User: The target is a helix-turn-helix transcriptional regulator from an unclassified Leisingera.

Target sequence: MQTGDLAALSGRSVPTFNREFRRIFGASPAQWRKQRKLDQAKGLLENTREAVTGIGLAVGYDSTSHFISAFKKQFGMTPGQFRAAIAAADP

Starting antibody Fv, numbered sequentially along each chain: VH: QVQLVQSGAEVKKPGESVKVSCKASGYTSTNYFMHWVRQAPGQGLEWMGWIFFDNGVTQYNEKFKGRVTITADKSTSTAYMELSSLRSEDTAVYYCARARYGLGYWGQGTTVTVSS VL: DIQMTQSPSSLSASVGDRVTITCKASQNVYSYVAWYQQKPGKAPKLLISSYNKLQSGVPSRFSGSGSGTDFTLTISSLQPEDFATYFCQQSKSYPYTFGQGTKVEIK

In silico complex, binder last:
Amino acid sequence: MQTGDLAALSGRSVPTFNREFRRIFGASPAQWRKQRKLDQAKGLLENTREAVTGIGLAVGYDSTSHFISAFKKQFGMTPGQFRAAIAAADP
Amino acid sequence: QVQLVQSGAEVKKPGESVKVSCKASGYTSTNYFMHWVRQAPGQGLEWMGWIFFDNGVTQYNEKFKGRVTITADKSTSTAYMELSSLRSEDTAVYYCARARYGLGYWGQGTTVTVSS
Amino acid sequence: DIQMTQSPSSLSASVGDRVTITCKASQNVYSYVAWYQQKPGKAPKLLISSYNKLQSGVPSRFSGSGSGTDFTLTISSLQPEDFATYFCQQSKSYPYTFGQGTKVEIK
């Protein structure tokens, strides 16, 4: 669902909705949705044995390289590094 | 707690299609992958593909691409696997399986027999 | 496709024996290996994920080891309920693939 759709459902202009959303959540609606996709991916990496490429596709990335870059930007490591770190910490 | 219950056995002729259902119960989350795996008589296991319940995204084994369609109905917690243009080699037990949180859950299997 | 080659294809053993089953991947699969047990007429049961992570409710006599391309399932002291067929499976790359199985029979 795009920002304009959420604003329309709430009866607000897009600029007003974005301002109120950012005040409440600390991020734009678009930034917030991206963070939720990556949080979902992190959970799937922790709790499944699915291939990294499959997890990226499942949470809405059409490019594995974009998924890896976005994940690293948000969590400080690649999805593969994250999964390796979890495995090392969990005897 | 989580159970996967599959539809009953099917007998088909070559060239027909079969659609196997897999109903999940015991939890309502859609944040999981449902896999389909088959096993021909006396043979090993063969992965067919998965669907991510949350948004319907699929991944298929290329061996079956063009003949297999995996779908999901979130409102009924049911996944479906349809295999078209059946051949005798498609005679197998078809399983749905969910592998989340390290606990693998498998359906009871659906026997599909393709004979002329 | 990544081939998973199991050995032996079958073995005969007695209750109390130590049983070792190996699985070789045709390419590096890192830690993306699982082991399953299957009894006749039943669905497979997940024993081990991530090559060495024992699943909840699986007895501690089961263990997994290995790395890269060579993986081992060990049953330290075989019990009557362990006579079954065992499969390895890789989830590193699509298509996901299984070994051909190892049947463990009563001697």

All structures and binding changes here come from computational modelling, not measurement.

Does light-chain Y96W compromise predicted binding relative to the starting design?

Model: Yes, it compromises it. Tyr96 in CDR-L3 hydrogen bonds to target Glu50 and the Ala51 backbone, and packs against Ala51. Trp only rests against Glu50, so losing the hydroxyl's bonds probably explains the drop. The starting design remains the incumbent.

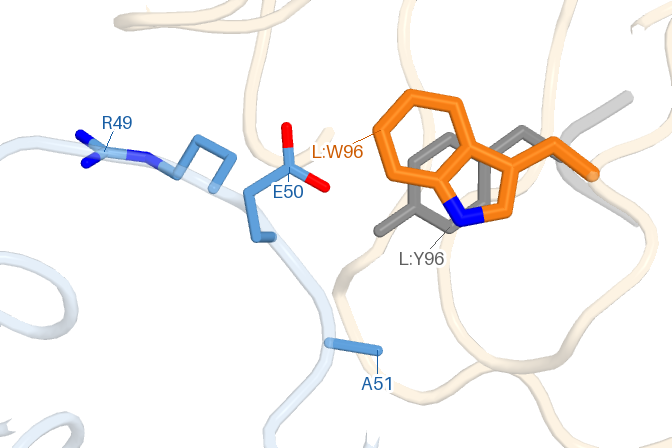
Light-chain Y96W near target Arg49, Glu50 and Ala51, with the old side chain gray, the new one orange and target residues blue. Dashes in these pictures mark polar contacts in a single prediction; the text goes by what most predictions agree on, which may be fewer bonds.

User: What's the predicted effect of heavy-chain R100Y on binding?

Model: Positive. Arg100 in CDR-H3 only grazes target Asn47 and Thr48, and Tyr only grazes Asn47, but neighboring heavy-chain Tyr101 gains a backbone hydrogen bond with target Arg49. The benefit may be indirect, through loop shape or the removal of a positive charge near Arg49. This mutant becomes the incumbent.

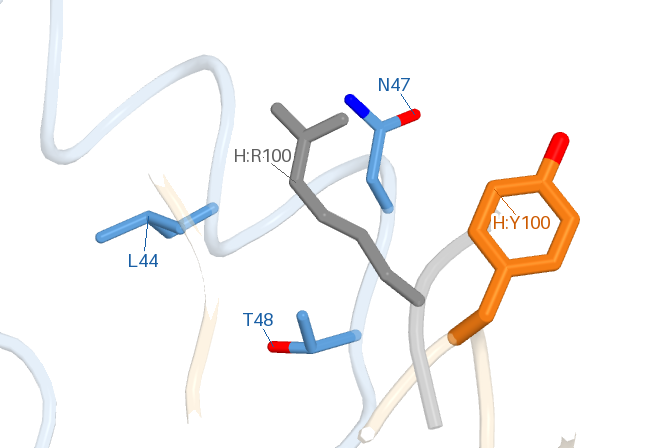
Heavy-chain R100Y with target Leu44, Asn47 and Thr48.

User: Classify the effect of heavy-chain F52L plus D54S on modelled affinity: enhancing, neutral, or detrimental?

Model: Strongly detrimental. In CDR-H2, Phe52 lies against target Gln40, Leu44 and Ala58, and the smaller Leu no longer reaches Gln40. Ser54 keeps the hydrogen bond Asp54 makes to Gln40. Heavy-chain Asn31 gains contacts, but packing on target Leu57 and Ala51 is lost. The missing ring is a plausible cause, though the edits aren't separated. Both are dropped.

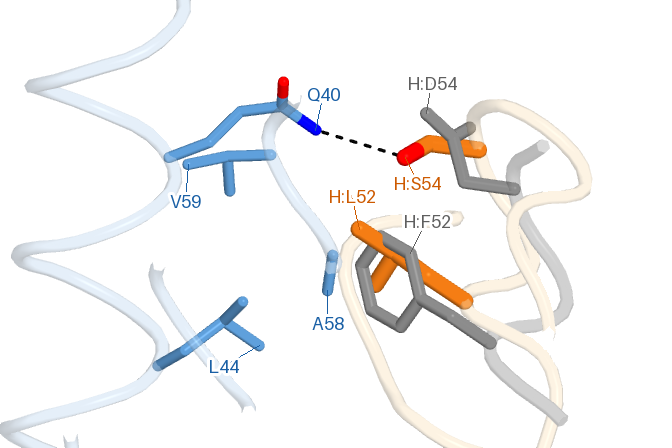
Heavy-chain F52L and D54S with target Gln40, Leu44, Ala58 and Val59.

User: Do heavy-chain F52W and Y100N compromise predicted binding relative to the incumbent?

Model: Yes, severely. Trp52 keeps target Leu44 and Ala58 but, like Leu, loses Gln40, which hints that shape matters more than bulk here. Asn100 only brushes target Asn47, Thr48 and Arg49, and heavy-chain Tyr101 loses its backbone bond with Arg49. Either edit could be responsible, and neither is kept.

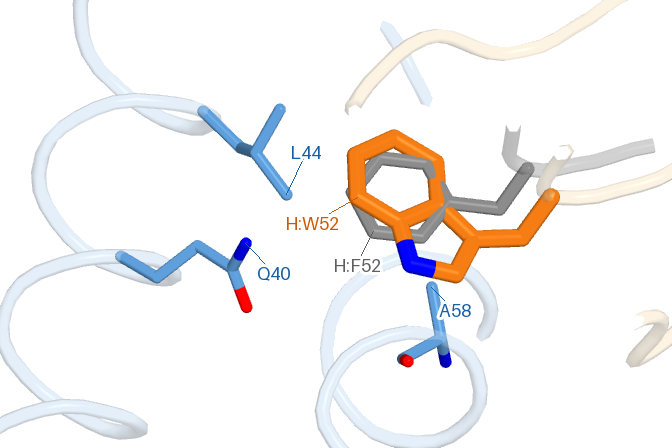
Heavy-chain F52W with target Gln40, Leu44 and Ala58.

User: How do heavy-chain W50L and A99P affect predicted binding?

Model: Negatively, and by a wide margin. Trp50 in CDR-H2 covers target Gly54, where the absence of a side chain lets a broad ring lie close to the helix. Leu gives that up and barely reaches target Glu50. Pro99 in CDR-H3 adds target Thr48 to Ala's Glu50 contact, but removes a backbone NH and constrains the loop. Packing on target Gln40 and Ala51 also goes. The blame can't be divided, and the incumbent stays.

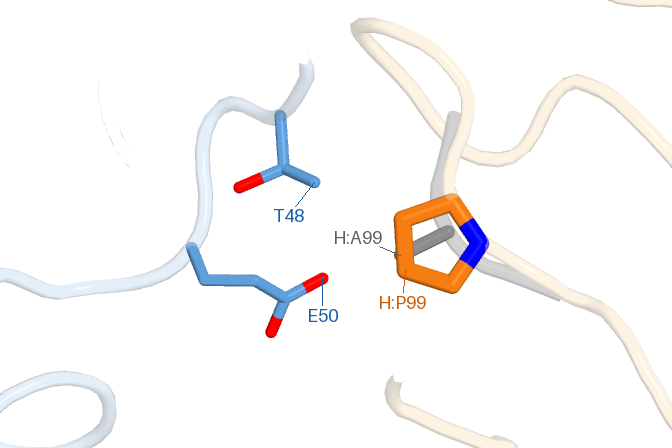
Heavy-chain A99P with target Thr48 and Glu50.

User: Are heavy-chain Y101H and light-chain Y32E together enhancing, neutral, or detrimental for computed affinity?

Model: Enhancing. In CDR-L1, Tyr32 packs against and hydrogen bonds to target Arg83, whereas Glu32 forms a salt bridge with target Arg49. His101 keeps Tyr's packing and backbone bond at target Asn47 but loses both at Arg49, while heavy-chain Tyr100 settles against Asn47. The charge pairing is an appealing explanation, though this mutant doesn't isolate it. Both edits join the incumbent.

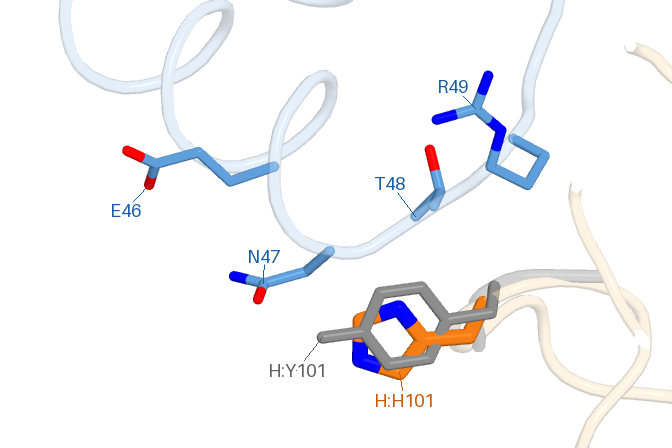
Heavy-chain Y101H with target Glu46, Asn47, Thr48 and Arg49.

User: On this background, does light-chain Y96W compromise predicted binding?

Model: Yes, it does. Trp again trades Tyr's hydrogen bonds to target Glu50 and Ala51 for packing on Glu50. Light-chain Tyr94 picks up a bond to Glu50, but heavy-chain Ala99 loses touch with that residue, and the compensation seems insufficient. Tyr96 stays.

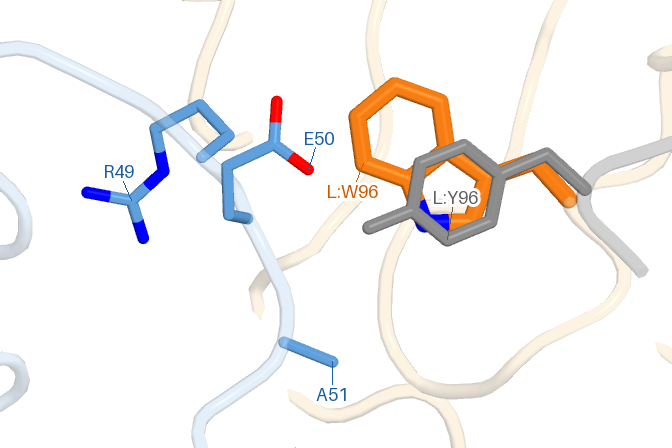
Light-chain Y96W with target Arg49, Glu50 and Ala51.

User: What's the expected effect of heavy-chain V57I plus G102A on binding?

Model: Negative. Ile57 in CDR-H2 touches target Leu57 and Ala58 just as Val does, and Ala102, like Gly, hardly meets target Arg49. Heavy-chain His101 regains the backbone bond with Arg49, but it and Tyr100 stop packing against target Asn47. Replacing the flexible glycine may reshape CDR-H3, although Ile57 can't be cleared. Neither is carried forward.

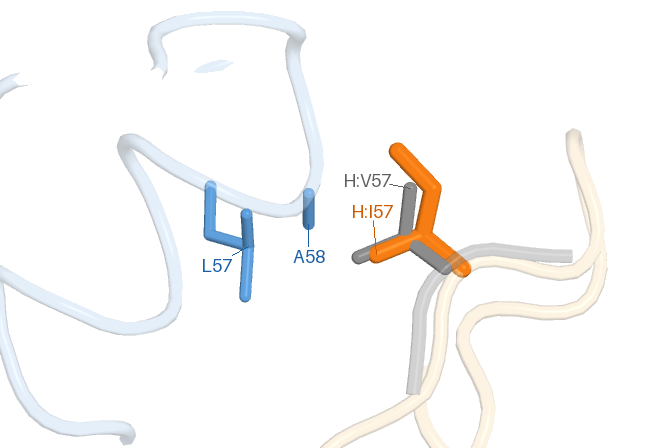
Heavy-chain V57I with target Leu57 and Ala58.

User: How would you classify heavy-chain F33Y for predicted affinity?

Model: Detrimental. Phe33 in CDR-H1 nestles among target Leu44, Glu50, Ile55 and Ala58. Tyr adds hydrogen bonds to the backbone of target Gly54 and Ile55 but loses the packing on Ile55. Burying a hydroxyl in this largely hydrophobic patch probably costs more than those bonds repay. Phe33 stays.

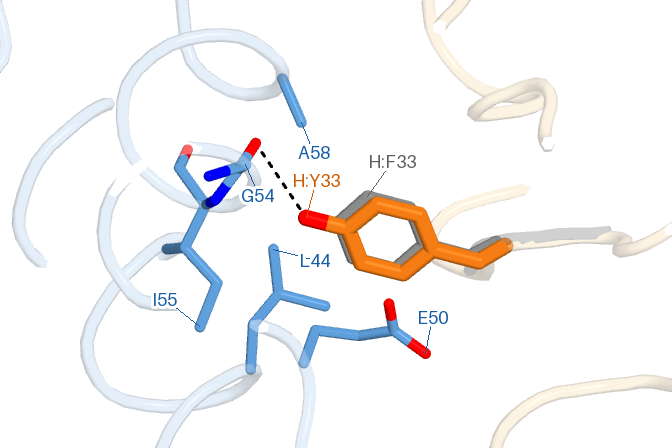
Heavy-chain F33Y with target Leu44, Glu50, Gly54, Ile55 and Ala58.

User: Does heavy-chain A99D with light-chain Y96W compromise modelled binding relative to the incumbent?

Model: No, it's an improvement. Asp99 keeps Ala's packing on target Thr48 and Glu50 and adds hydrogen bonds to the backbone of Arg49 and Glu50, despite sitting near Glu50's negative charge. Trp96 gives up Tyr's bonds but packs against Arg49 and Glu50, while light-chain Tyr94 bonds to Glu50. Since Y96W alone fares worse, Asp99 probably supplies the gain or makes Trp acceptable. This mutant is the new incumbent.

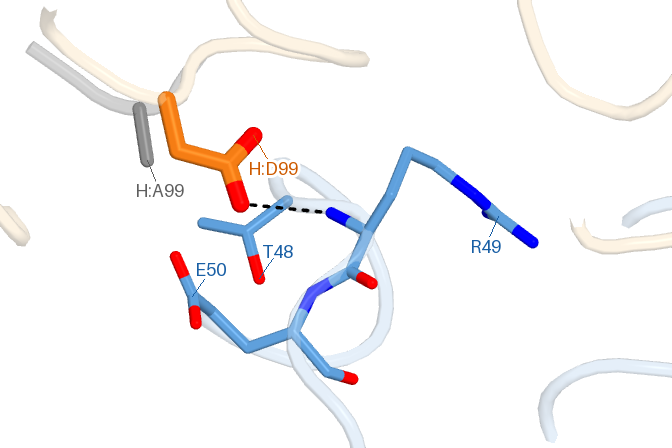
Heavy-chain A99D with target Thr48, Arg49 and Glu50.

User: What's the predicted effect of heavy-chain H101Y plus light-chain K53R?

Model: Neutral. Tyr101 keeps His's packing and backbone bond at target Asn47 and also reaches Glu46. In CDR-L2, Lys53 bonds to the backbone of target Asp90 and Pro91, while Arg finds no stable partner. Either both changes matter little or they cancel. The incumbent stands.

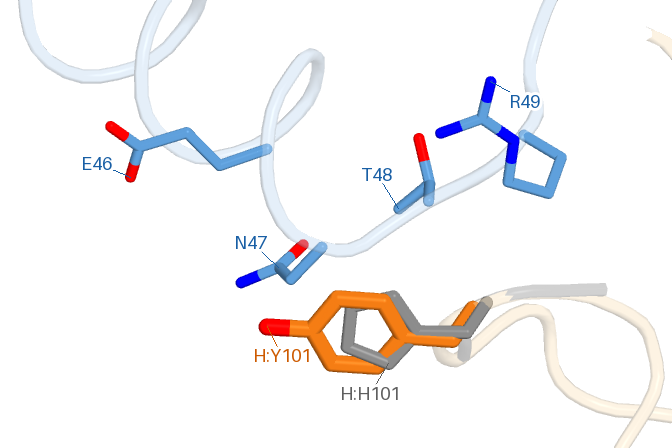
Heavy-chain H101Y with target Glu46, Asn47, Thr48 and Arg49.

User: Is heavy-chain H101L enhancing, neutral, or detrimental for computed affinity?

Model: Neutral. Leu packs against target Asn47 and preserves the backbone bond, which needs no particular side chain. Light-chain Ser50 and Ser91 loosen their contact with target Arg49 at no evident cost. His101 stays.

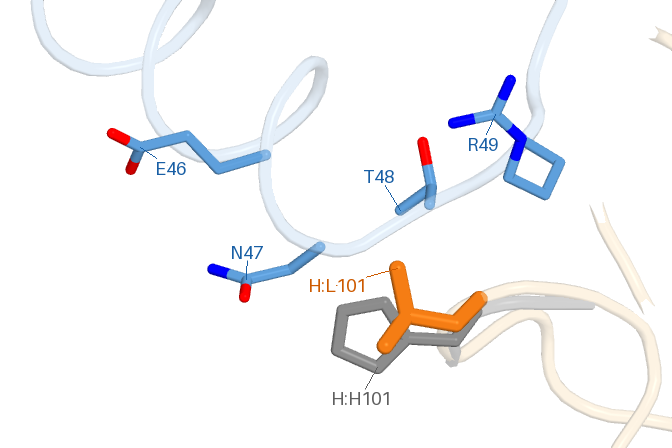
Heavy-chain H101L with target Glu46, Asn47, Thr48 and Arg49.

User: Do heavy-chain Y100T and light-chain S50V compromise predicted binding?

Model: No, they roughly match the incumbent. Thr100 only skims target Asn47, where Tyr packs, and Val50 in CDR-L2 replaces Ser's hydrogen bond to target Arg49 with nonpolar contact. This suggests that the earlier gain at position 100 owes more to removing Arg than to adding a ring, though the paired edit clouds that reading. Neither is adopted.

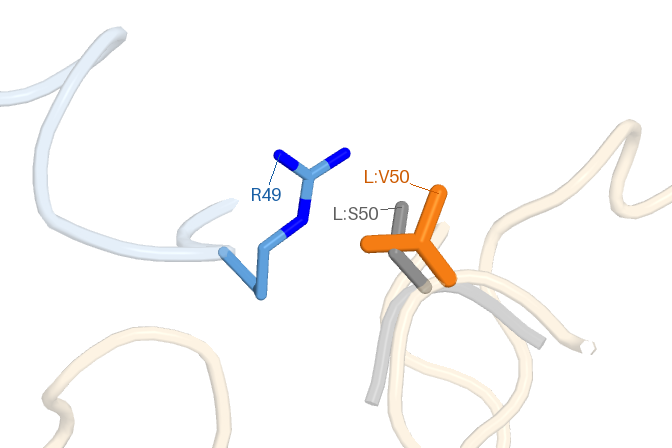
Light-chain S50V with target Arg49.

User: What does heavy-chain H101R do to predicted binding?

Model: Little. Arg keeps the packing and backbone bond at target Asn47 and adds another hydrogen bond to it, without a clear gain. His101 stays. The tolerance of this position points toward light-chain Glu32 as the source of the earlier joint improvement.

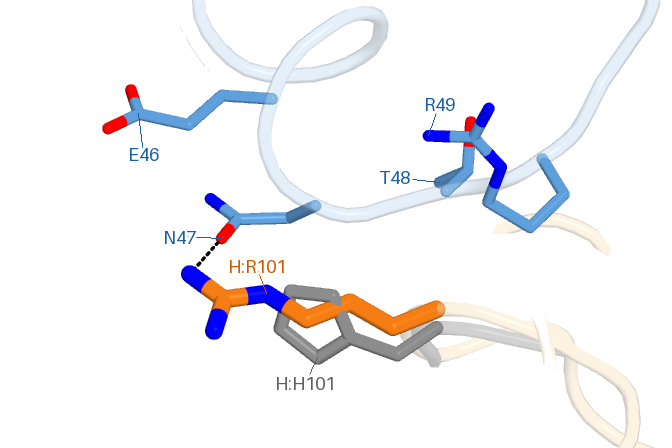
Heavy-chain H101R with target Glu46, Asn47, Thr48 and Arg49.

User: Classify heavy-chain F33W for modelled affinity: enhancing, neutral, or detrimental?

Model: Neutral. Trp retains all of Phe's partners, including the target Ile55 packing that Tyr loses, and adds Thr48. Meanwhile heavy-chain Phe52 slips off target Gln40 and heavy-chain Val57 off Ala58, so the larger ring may displace about as much as it adds. Phe33 remains.

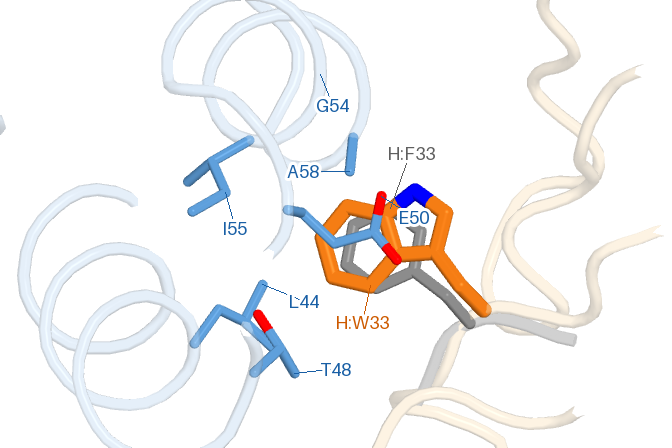
Heavy-chain F33W with target Leu44, Thr48, Glu50, Gly54, Ile55 and Ala58.

User: Does heavy-chain D99Q with light-chain S91W compromise expected binding relative to the incumbent?

Model: Yes, it compromises it. Gln99 keeps the bond to the target Arg49 backbone but bonds to Glu50's side chain instead of its backbone. In CDR-L3, Trp91 packs against target Arg49, Glu50 and Arg83 but loses Ser's bond to the Arg49 backbone. Light-chain Glu32 also loses its salt bridge. The added bulk may disturb the polar network around Arg49, though neither edit is isolated. Both are dropped.

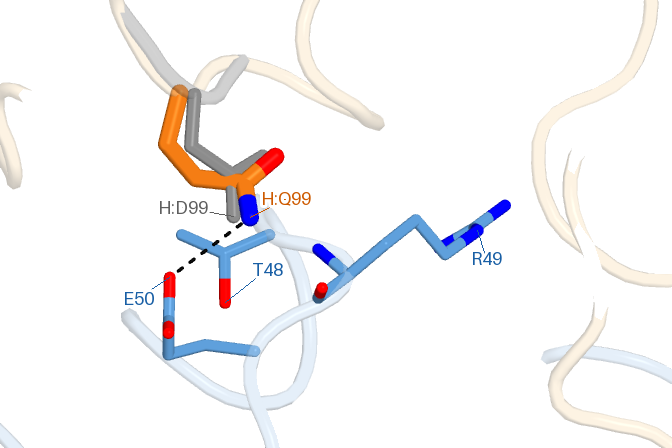
Heavy-chain D99Q with target Thr48, Arg49 and Glu50.

User: What's the predicted effect of light-chain Y30K plus W96Y?

Model: Neutral. Neither Tyr nor Lys at position 30 in CDR-L1 touches the target consistently. Tyr96 restores its bonds to target Glu50 and the Ala51 backbone, while light-chain Tyr94 gives up its own to Glu50. With heavy-chain Asp99 present, either aromatic seems acceptable at 96, which supports Asp99 as the useful edit in that earlier pair. The incumbent keeps Tyr30 and Trp96.

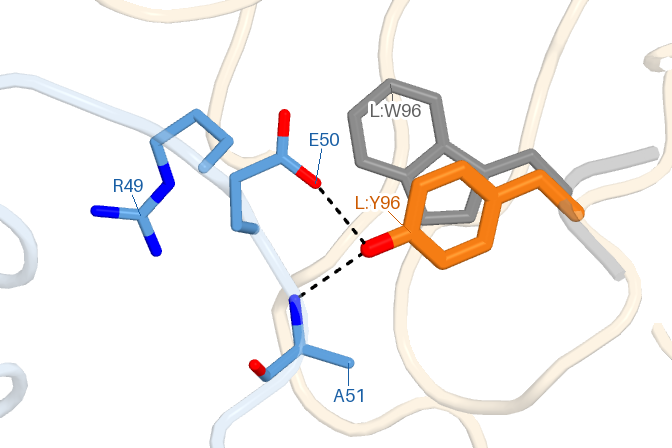
Light-chain W96Y with target Arg49, Glu50 and Ala51.

User: Are heavy-chain H35Y and N55A enhancing, neutral, or detrimental for predicted affinity?

Model: Strongly detrimental. Tyr35 in CDR-H1 hydrogen bonds to target Glu50 as His does, but heavy-chain Trp50 leaves target Leu57 for Glu50, and heavy-chain Asp99 stops packing against Glu50. Ala55 in CDR-H2 cannot make Asn's bond to the target Ala58 backbone. Crowding, the lost bond or both could account for the fall. The incumbent holds.

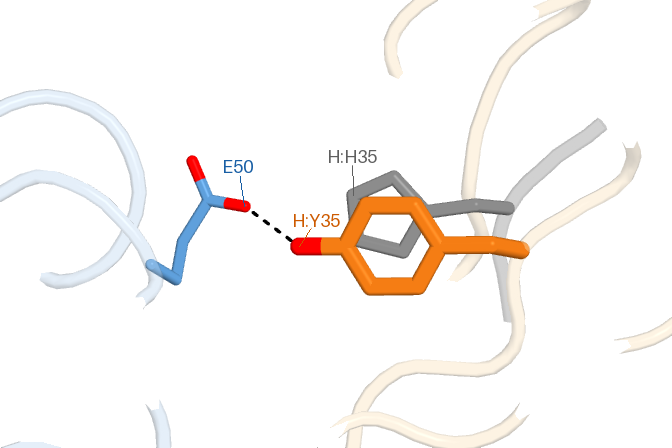
Heavy-chain H35Y with target Glu50.

User: Which design is best overall, and what does this target want from a binder?

Model: The best carries heavy-chain A99D, R100Y and Y101H with light-chain Y32E and Y96W. It is predicted to bind far better than the start, with a confidently modelled interface.

Its sequence is: VH: QVQLVQSGAEVKKPGESVKVSCKASGYTSTNYFMHWVRQAPGQGLEWMGWIFFDNGVTQYNEKFKGRVTITADKSTSTAYMELSSLRSEDTAVYYCARDYHGLGYWGQGTTVTVSS VL: DIQMTQSPSSLSASVGDRVTITCKASQNVYSEVAWYQQKPGKAPKLLISSYNKLQSGVPSRFSGSGSGTDFTLTISSLQPEDFATYFCQQSKSYPWTFGQGTKVEIK

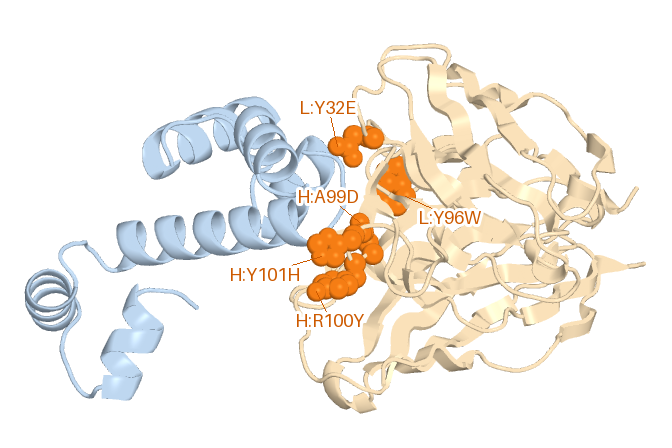
The whole final complex, with the target pale blue, the binder pale orange and side chains that differ from the start as orange spheres.

The predictions favor aromatic cover over the target's helical patch of Leu44, Gly54, Ile55, Leu57 and Ala58. That means Phe or Trp at heavy-chain 33 and, on the evidence of paired edits, keeping heavy-chain Trp50 and Phe52, with Asn55 bonding to the Ala58 backbone.

At the target's Thr48 to Ala51 loop, they favor precise polar partners: light-chain Glu32 for Arg49's charge, heavy-chain Asp99 and light-chain Ser91 for the backbone, and heavy-chain His35 for Glu50. Light-chain 96 suits Tyr, with Trp acceptable alongside Asp99. Heavy-chain 101 takes varied side chains while its backbone holds target Asn47.

They disfavor Tyr at heavy-chain 33, Arg at heavy-chain 100, and Trp at light-chain 96 without Asp99. Extra bulk at heavy-chain 35, 57 or 102 or light-chain 91, and Pro at heavy-chain 99, are also suspect, though each appears only with another edit.